Researcher: The binder covers a mostly helical face of kinesin light chain from Rotaria socialis, where hydrophobic side chains lie among charged ones.

The target sequence is: MGEYSKALEFQEKSLQIRQRILLTTHPDLAESYSSIGVIYNEMGEYSKALEFQEKSLEIRKKALPPTHPDLAESYNNIAVIYHNMKEYSKELTNYQRAVEIGKRSLPSNHPNIQQWENALESAKKNFK

The starting minibinder, 63 residues long, is: MLSERLFRRMERTFRKLKRQYPGADPEDAEEMKELEKIFESIKEKFESGEFKTKRGKRARRRR

How do they fit together?

Modeller: Two binder helices meet around target Phe10, with salt bridges toward the edges. All structures and binding effects here are computed predictions, and none is an experimental measurement.

Researcher: The first round makes Leu17→Pro and Ile42→Glu in the binder. Do they weaken or strengthen its grip?

Modeller: They weaken the predicted grip greatly, so the starting design remains the running best. Leu17, in the first helix, rests against target Ser14 and Ile17, whereas proline makes no lasting contact. Glu42, in the second helix, adds a salt bridge to target Lys6, but the binder shifts position. Proline lacks the backbone NH that a helix needs, making it the likelier culprit, though the pair is not separated.

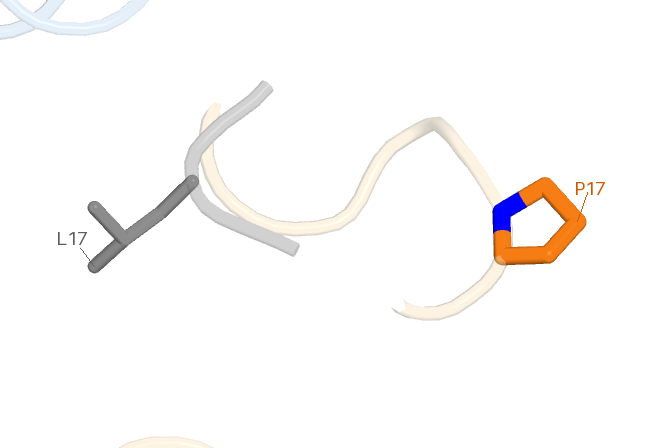
Leu17→Pro is shown with the old binder laid onto the new pose, old side chain gray and new orange; target residues, blue in the close-ups, are too distant to appear. These views use one predicted model apiece and draw its polar contacts as dashes; the text goes by what most predictions agree on, which may be fewer bonds.

Researcher: Categorise Arg12→Met with Phe39→Leu.

Modeller: Affinity-neutral in the prediction, and not kept. Position 12 in the first helix loses its salt bridge to target Glu31, while Leu39 in the second still meets target Phe10. Binder Lys45 gains a bridge to target Glu3, which may compensate. An aromatic ring at 39 seems optional.

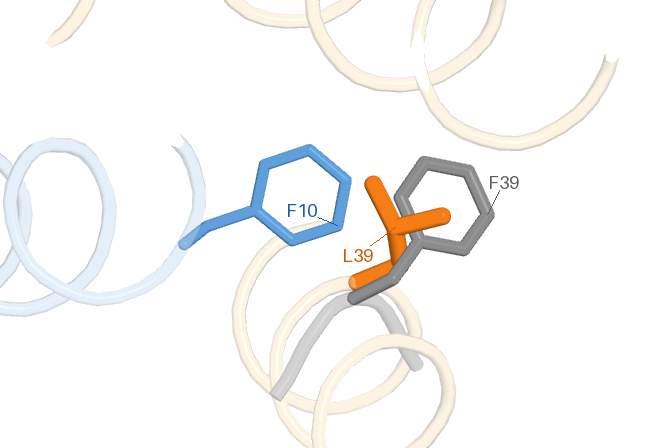
Phe39→Leu is shown beside target Phe10.

Researcher: Could Leu17→Asp with Tyr21→Ile weaken the interaction?

Modeller: Unlikely; predicted binding stays similar, and the running best stands. Asp17 trades leucine's packing for a hydrogen bond to target Ser14 and a salt bridge to target Arg18. In the binder's loop, Tyr21 only grazes target Ile21, but its replacement settles against target Ile17, perhaps making up for the cover leucine gave it.

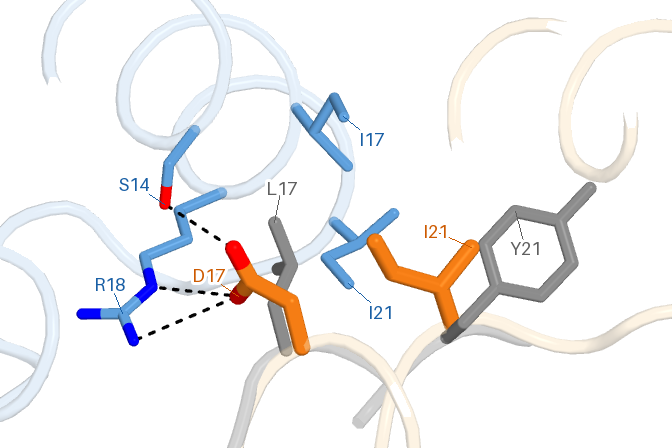
Leu17→Asp and Tyr21→Ile are shown with target Ser14, Ile17, Arg18 and Ile21.

Researcher: Would Leu17→Phe with Lys45→Gln be a gain or a loss?

Modeller: A predicted loss, so both are dropped. Phe17 keeps leucine's partners and also reaches target Arg18. Position 45, in the second helix, goes from brushing target Glu3 to brushing target Lys6, and binder Leu2 leaves target Ala7. The ring may be too bulky, or the lysine's charge may be missed; the contacts do not settle it.

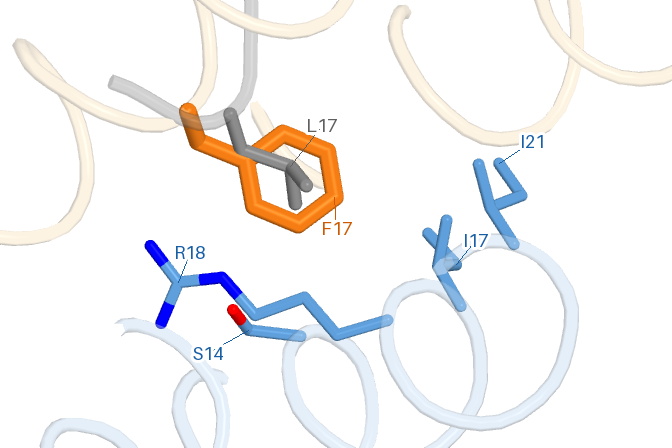
Leu17→Phe is shown with target Ser14, Ile17, Arg18 and Ile21.

Researcher: Characterise the effect of Lys16→Pro with Glu31→Asp.

Modeller: Very unfavourable: modelled binding suffers badly, and neither is kept. Binder Lys16 bridges target Asp28 and Glu31, and proline loses both links while probably distorting the first helix. In the binder's second helix, Asp31 retains the contacts with target Ile17 and Arg20 and adds a bridge to target Lys13, so suspicion falls mainly on the proline.

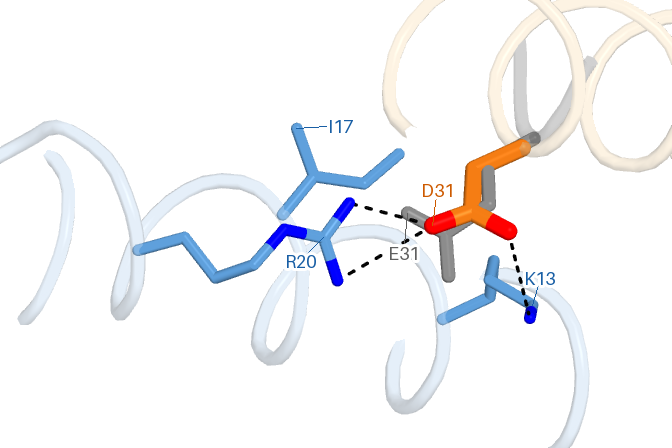
Glu31→Asp is shown with target Lys13, Ile17 and Arg20.

Researcher: Identify the impact of Leu2→Val with Arg5→His.

Modeller: Predicted binding strength is about the same, leaving the running best in place. In the binder's opening loop, the shorter Val2 still lies against target Glu3 and Tyr4 but no longer reaches Ala7. Just inside the first helix, Arg5 skims target Asn77 and His5 skims target Val38, so little seems at stake there.

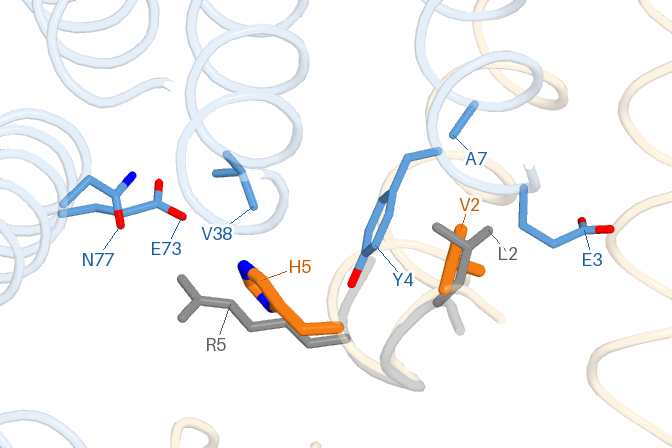
Leu2→Val and Arg5→His are shown with target Glu3, Tyr4, Ala7, Val38, Glu73 and Asn77.

Researcher: Do Lys16→Leu and Ile38→Glu tighten or loosen the hold?

Modeller: They are predicted to loosen it and are set aside. Leu16 cannot form lysine's two salt bridges. Ile38, in the second helix, lies across target Glu9, Phe10 and Lys13; glutamate pairs with that lysine but leaves the ring and brings negative charge close to Glu9. Binder Glu34 also loses its bridge to target Lys13. Either replacement could be responsible.

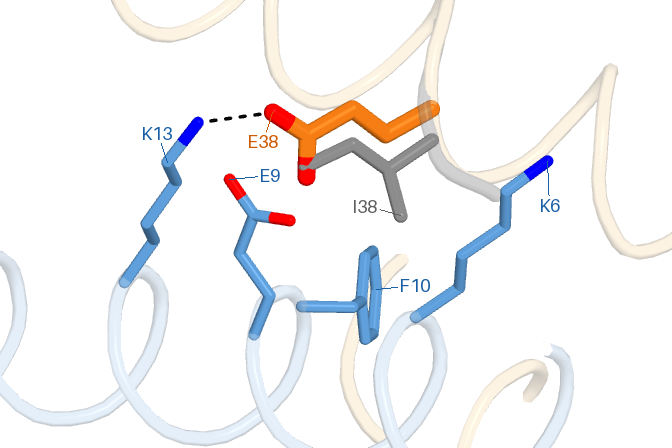
Ile38→Glu is shown with target Lys6, Glu9, Phe10 and Lys13.

Researcher: How would you categorise Leu6→Val?

Modeller: Affinity-enhancing, by prediction, and it becomes the running best. Leu6, in the first helix, touches target Tyr4, Val38, Ile39 and Glu42, while valine keeps only Ile39. Elsewhere, however, binder Ser3 gains a backbone hydrogen bond to target Tyr4, binder Thr13 hydrogen-bonds to target Gln11, and binder Ile42 reaches target Ala7. The smaller side chain plausibly lets its surroundings seat better.

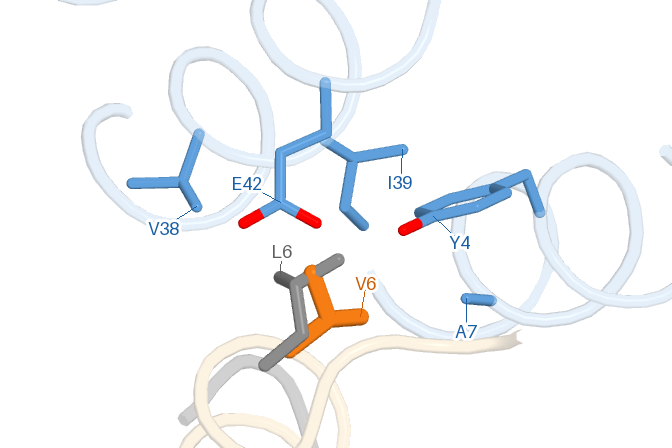
Leu6→Val is shown with target Tyr4, Ala7, Val38, Ile39 and Glu42.

Researcher: Could Ser3→Tyr with Arg9→Val weaken binding?

Modeller: Yes, it likely does, so the Val6 design stays the running best. In the opening loop, Ser3 hydrogen-bonds to target Tyr4 and Glu42; tyrosine holds neither, and neighbouring Leu2 loses its packing too. In the first helix, Val9 still touches target Ser35 and Val38 and gains a backbone hydrogen bond to Gln11, but gives up arginine's hydrogen bond to Ser35 and bridge to Glu73. Either set of losses could matter.

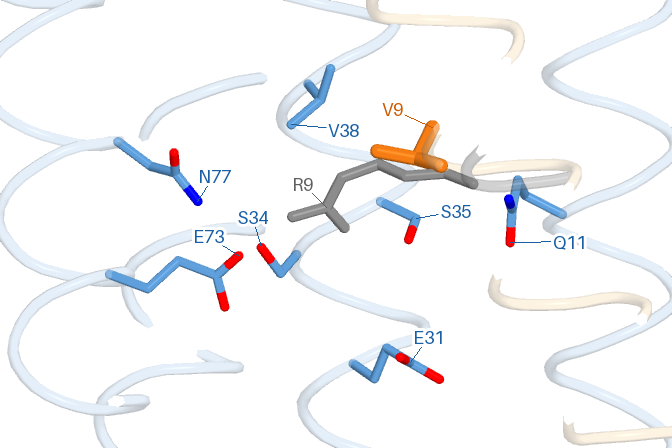
Arg9→Val is shown with nearby target residues, including Gln11, Ser35, Val38 and Glu73.

Researcher: Is Thr13→Ile with Ile38→Lys a gain or a loss?

Modeller: Neither one in the prediction, and they are not adopted. In the first helix, position 13 leaves target Phe10 and its hydrogen bond with Gln11 to lean on target Arg18 and Glu31. Lys38 exchanges packing against target Lys6, Glu9 and Phe10 for a salt bridge to Glu9. The trades appear to balance.

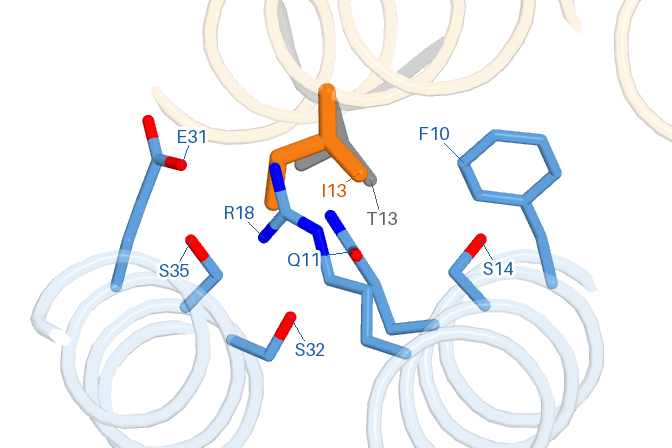
Thr13→Ile is shown with nearby target residues, including Phe10, Gln11, Arg18 and Glu31.

Researcher: Characterise Phe14→Tyr together with Ile38→Lys.

Modeller: Neutral: computed binding is essentially unaltered, as is the running best. Tyr14, in the first helix, meets target Phe10 as phenylalanine does, so the added hydroxyl seems tolerated. Lys38 again pairs with target Glu9.

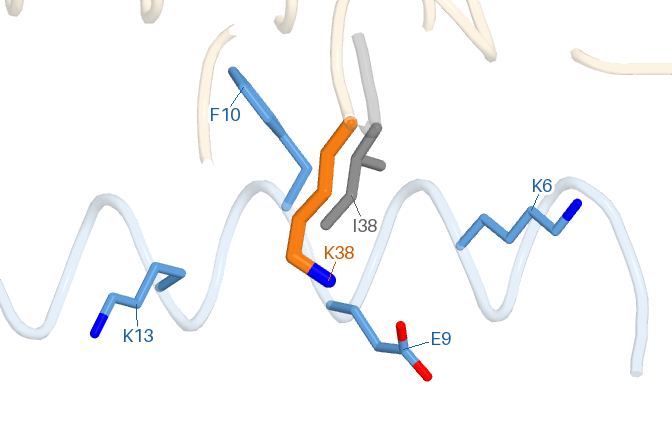
Ile38→Lys is shown with target Lys6, Glu9, Phe10 and Lys13.

Researcher: What is the impact of Ile38→Lys alone?

Modeller: Predicted strength is practically unaffected, so isoleucine stays. The bridge to target Glu9 comes with the loss of isoleucine's packing and of two other bridges, binder Asp28 to target Arg20 and binder Glu34 to target Lys13, although binder Glu31 picks up that lysine. The charges seem to change partners without net benefit.

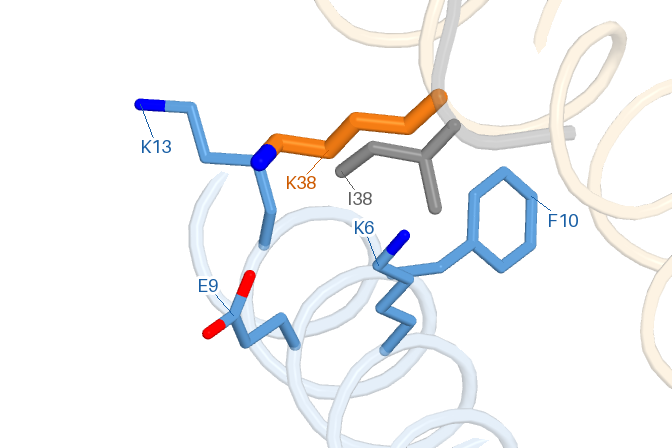
The single replacement Ile38→Lys is shown with target Lys6, Glu9, Phe10 and Lys13.

Researcher: Do Arg5→Lys and Arg9→Gln weaken or strengthen the grip?

Modeller: Neither; the modelled grip is essentially unchanged, and both arginines remain. Lys5 stays against target Val38 but drops the hydrogen bond to target Asn77 that Arg5 makes in the running best. Gln9 keeps the packing on target Ser35 and Val38 without the hydrogen bond or the Glu73 bridge. Those polar links look dispensable, which suggests that the earlier loss came from Ser3→Tyr or from valine's shape at 9.

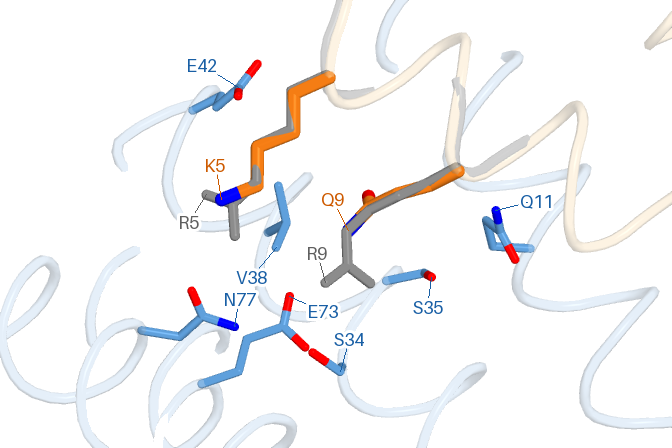
Arg5→Lys and Arg9→Gln are shown with nearby target residues, including Ser35, Val38, Glu73 and Asn77.

Researcher: Categorise Met1→His with Asp28→Met.

Modeller: Affinity-enhancing in the model, and both enter the running best. At the binder's tip, either residue only brushes target Glu3 and Tyr4. In the second helix, Met28 replaces a salt bridge to target Arg20 with packing against that arginine and target Ile21. Covering hydrophobic surface may be worth more than an exposed ion pair, though neither replacement is tested alone.

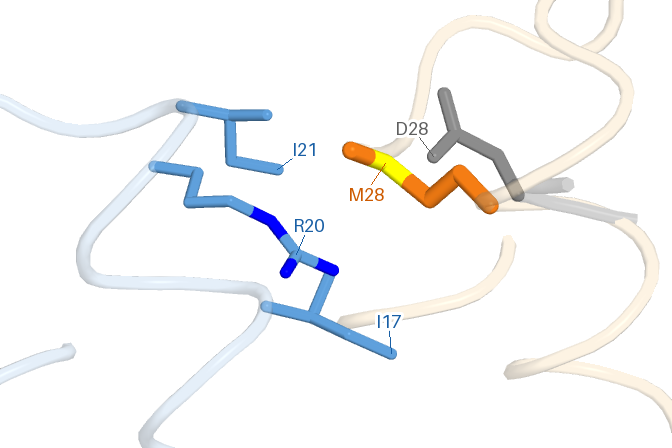
Asp28→Met is shown with target Ile17, Arg20 and Ile21.

Researcher: Could Ser41→Ala weaken the interaction?

Modeller: Unlikely; it should stay similar, and serine is retained. Neither residue at this second-helix position makes a lasting contact with the target, and alanine's preference for helices brings no evident benefit.

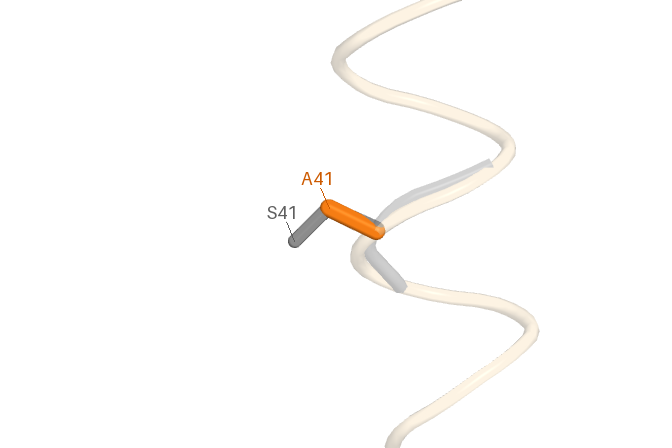
Ser41→Ala is shown, with no target residue near enough to draw.

Researcher: On this running best, would Thr13→Ile with Ile38→Lys be a gain or a loss?

Modeller: Neither, according to the prediction, so they are left out. As before, Ile13 moves from target Phe10 and Gln11 to Arg18 and Glu31, and Lys38 swaps packing for a bridge to target Glu9. The replacements at binder positions 1 and 28 do not appear to tip that balance.

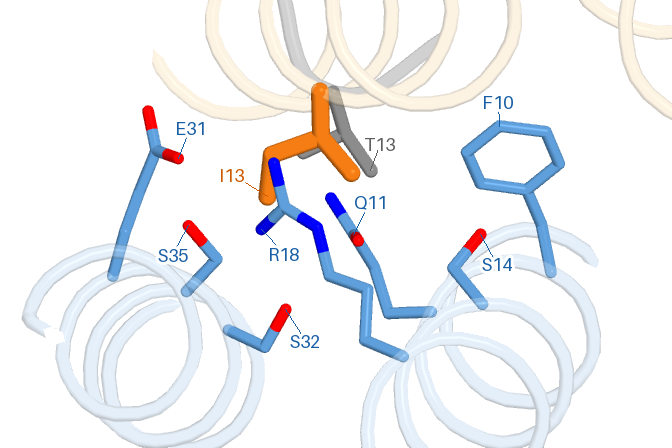
Thr13→Ile is shown with surrounding target residues, including Phe10, Gln11, Arg18 and Glu31.

Researcher: Which design is best overall?

Modeller: The one carrying Met1→His, Leu6→Val and Asp28→Met, which is predicted to bind far better than the start, with a confidently modelled interface.

Its sequence is: HLSERVFRRMERTFRKLKRQYPGADPEMAEEMKELEKIFESIKEKFESGEFKTKRGKRARRRR

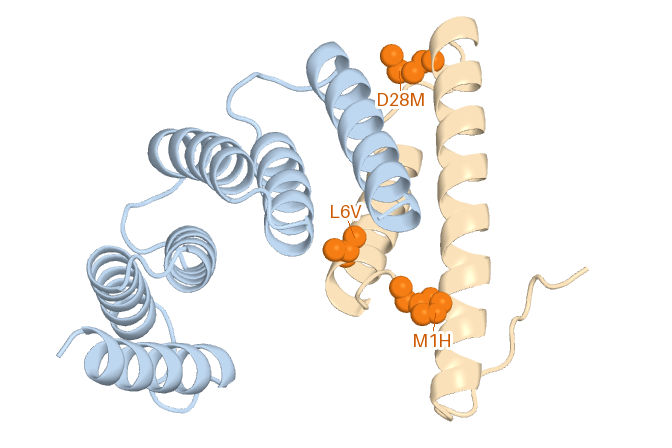
The final complex is shown with the target pale blue, the binder pale orange and the side chains that differ from the start as orange spheres.

Researcher: What does this target want from a binder?

Modeller: The predictions favor a largely hydrophobic collar around target Phe10, supplied by binder Met10, Thr13, Phe14, Leu35, Ile38 and Phe39, with some latitude at 13, 14, 38 and 39. They favor compact valine at binder position 6, against target Ile39, and probably a flexible nonpolar side chain at 28, against target Arg20 and Ile21. Binder position 17 suits leucine, or aspartate when accompanied by isoleucine at 21.

Binder Ser3 and Lys16 look worth preserving for their hydrogen bonds and salt bridges, although that evidence comes from paired replacements. With the same caveat, avoid proline within the first helix, bulky rings at binder positions 3 and 17, and negative charge at 38 beside target Glu9. Extra contacts alone do not ensure a predicted gain: both improvements here give up an existing contact, apparently for a better fit.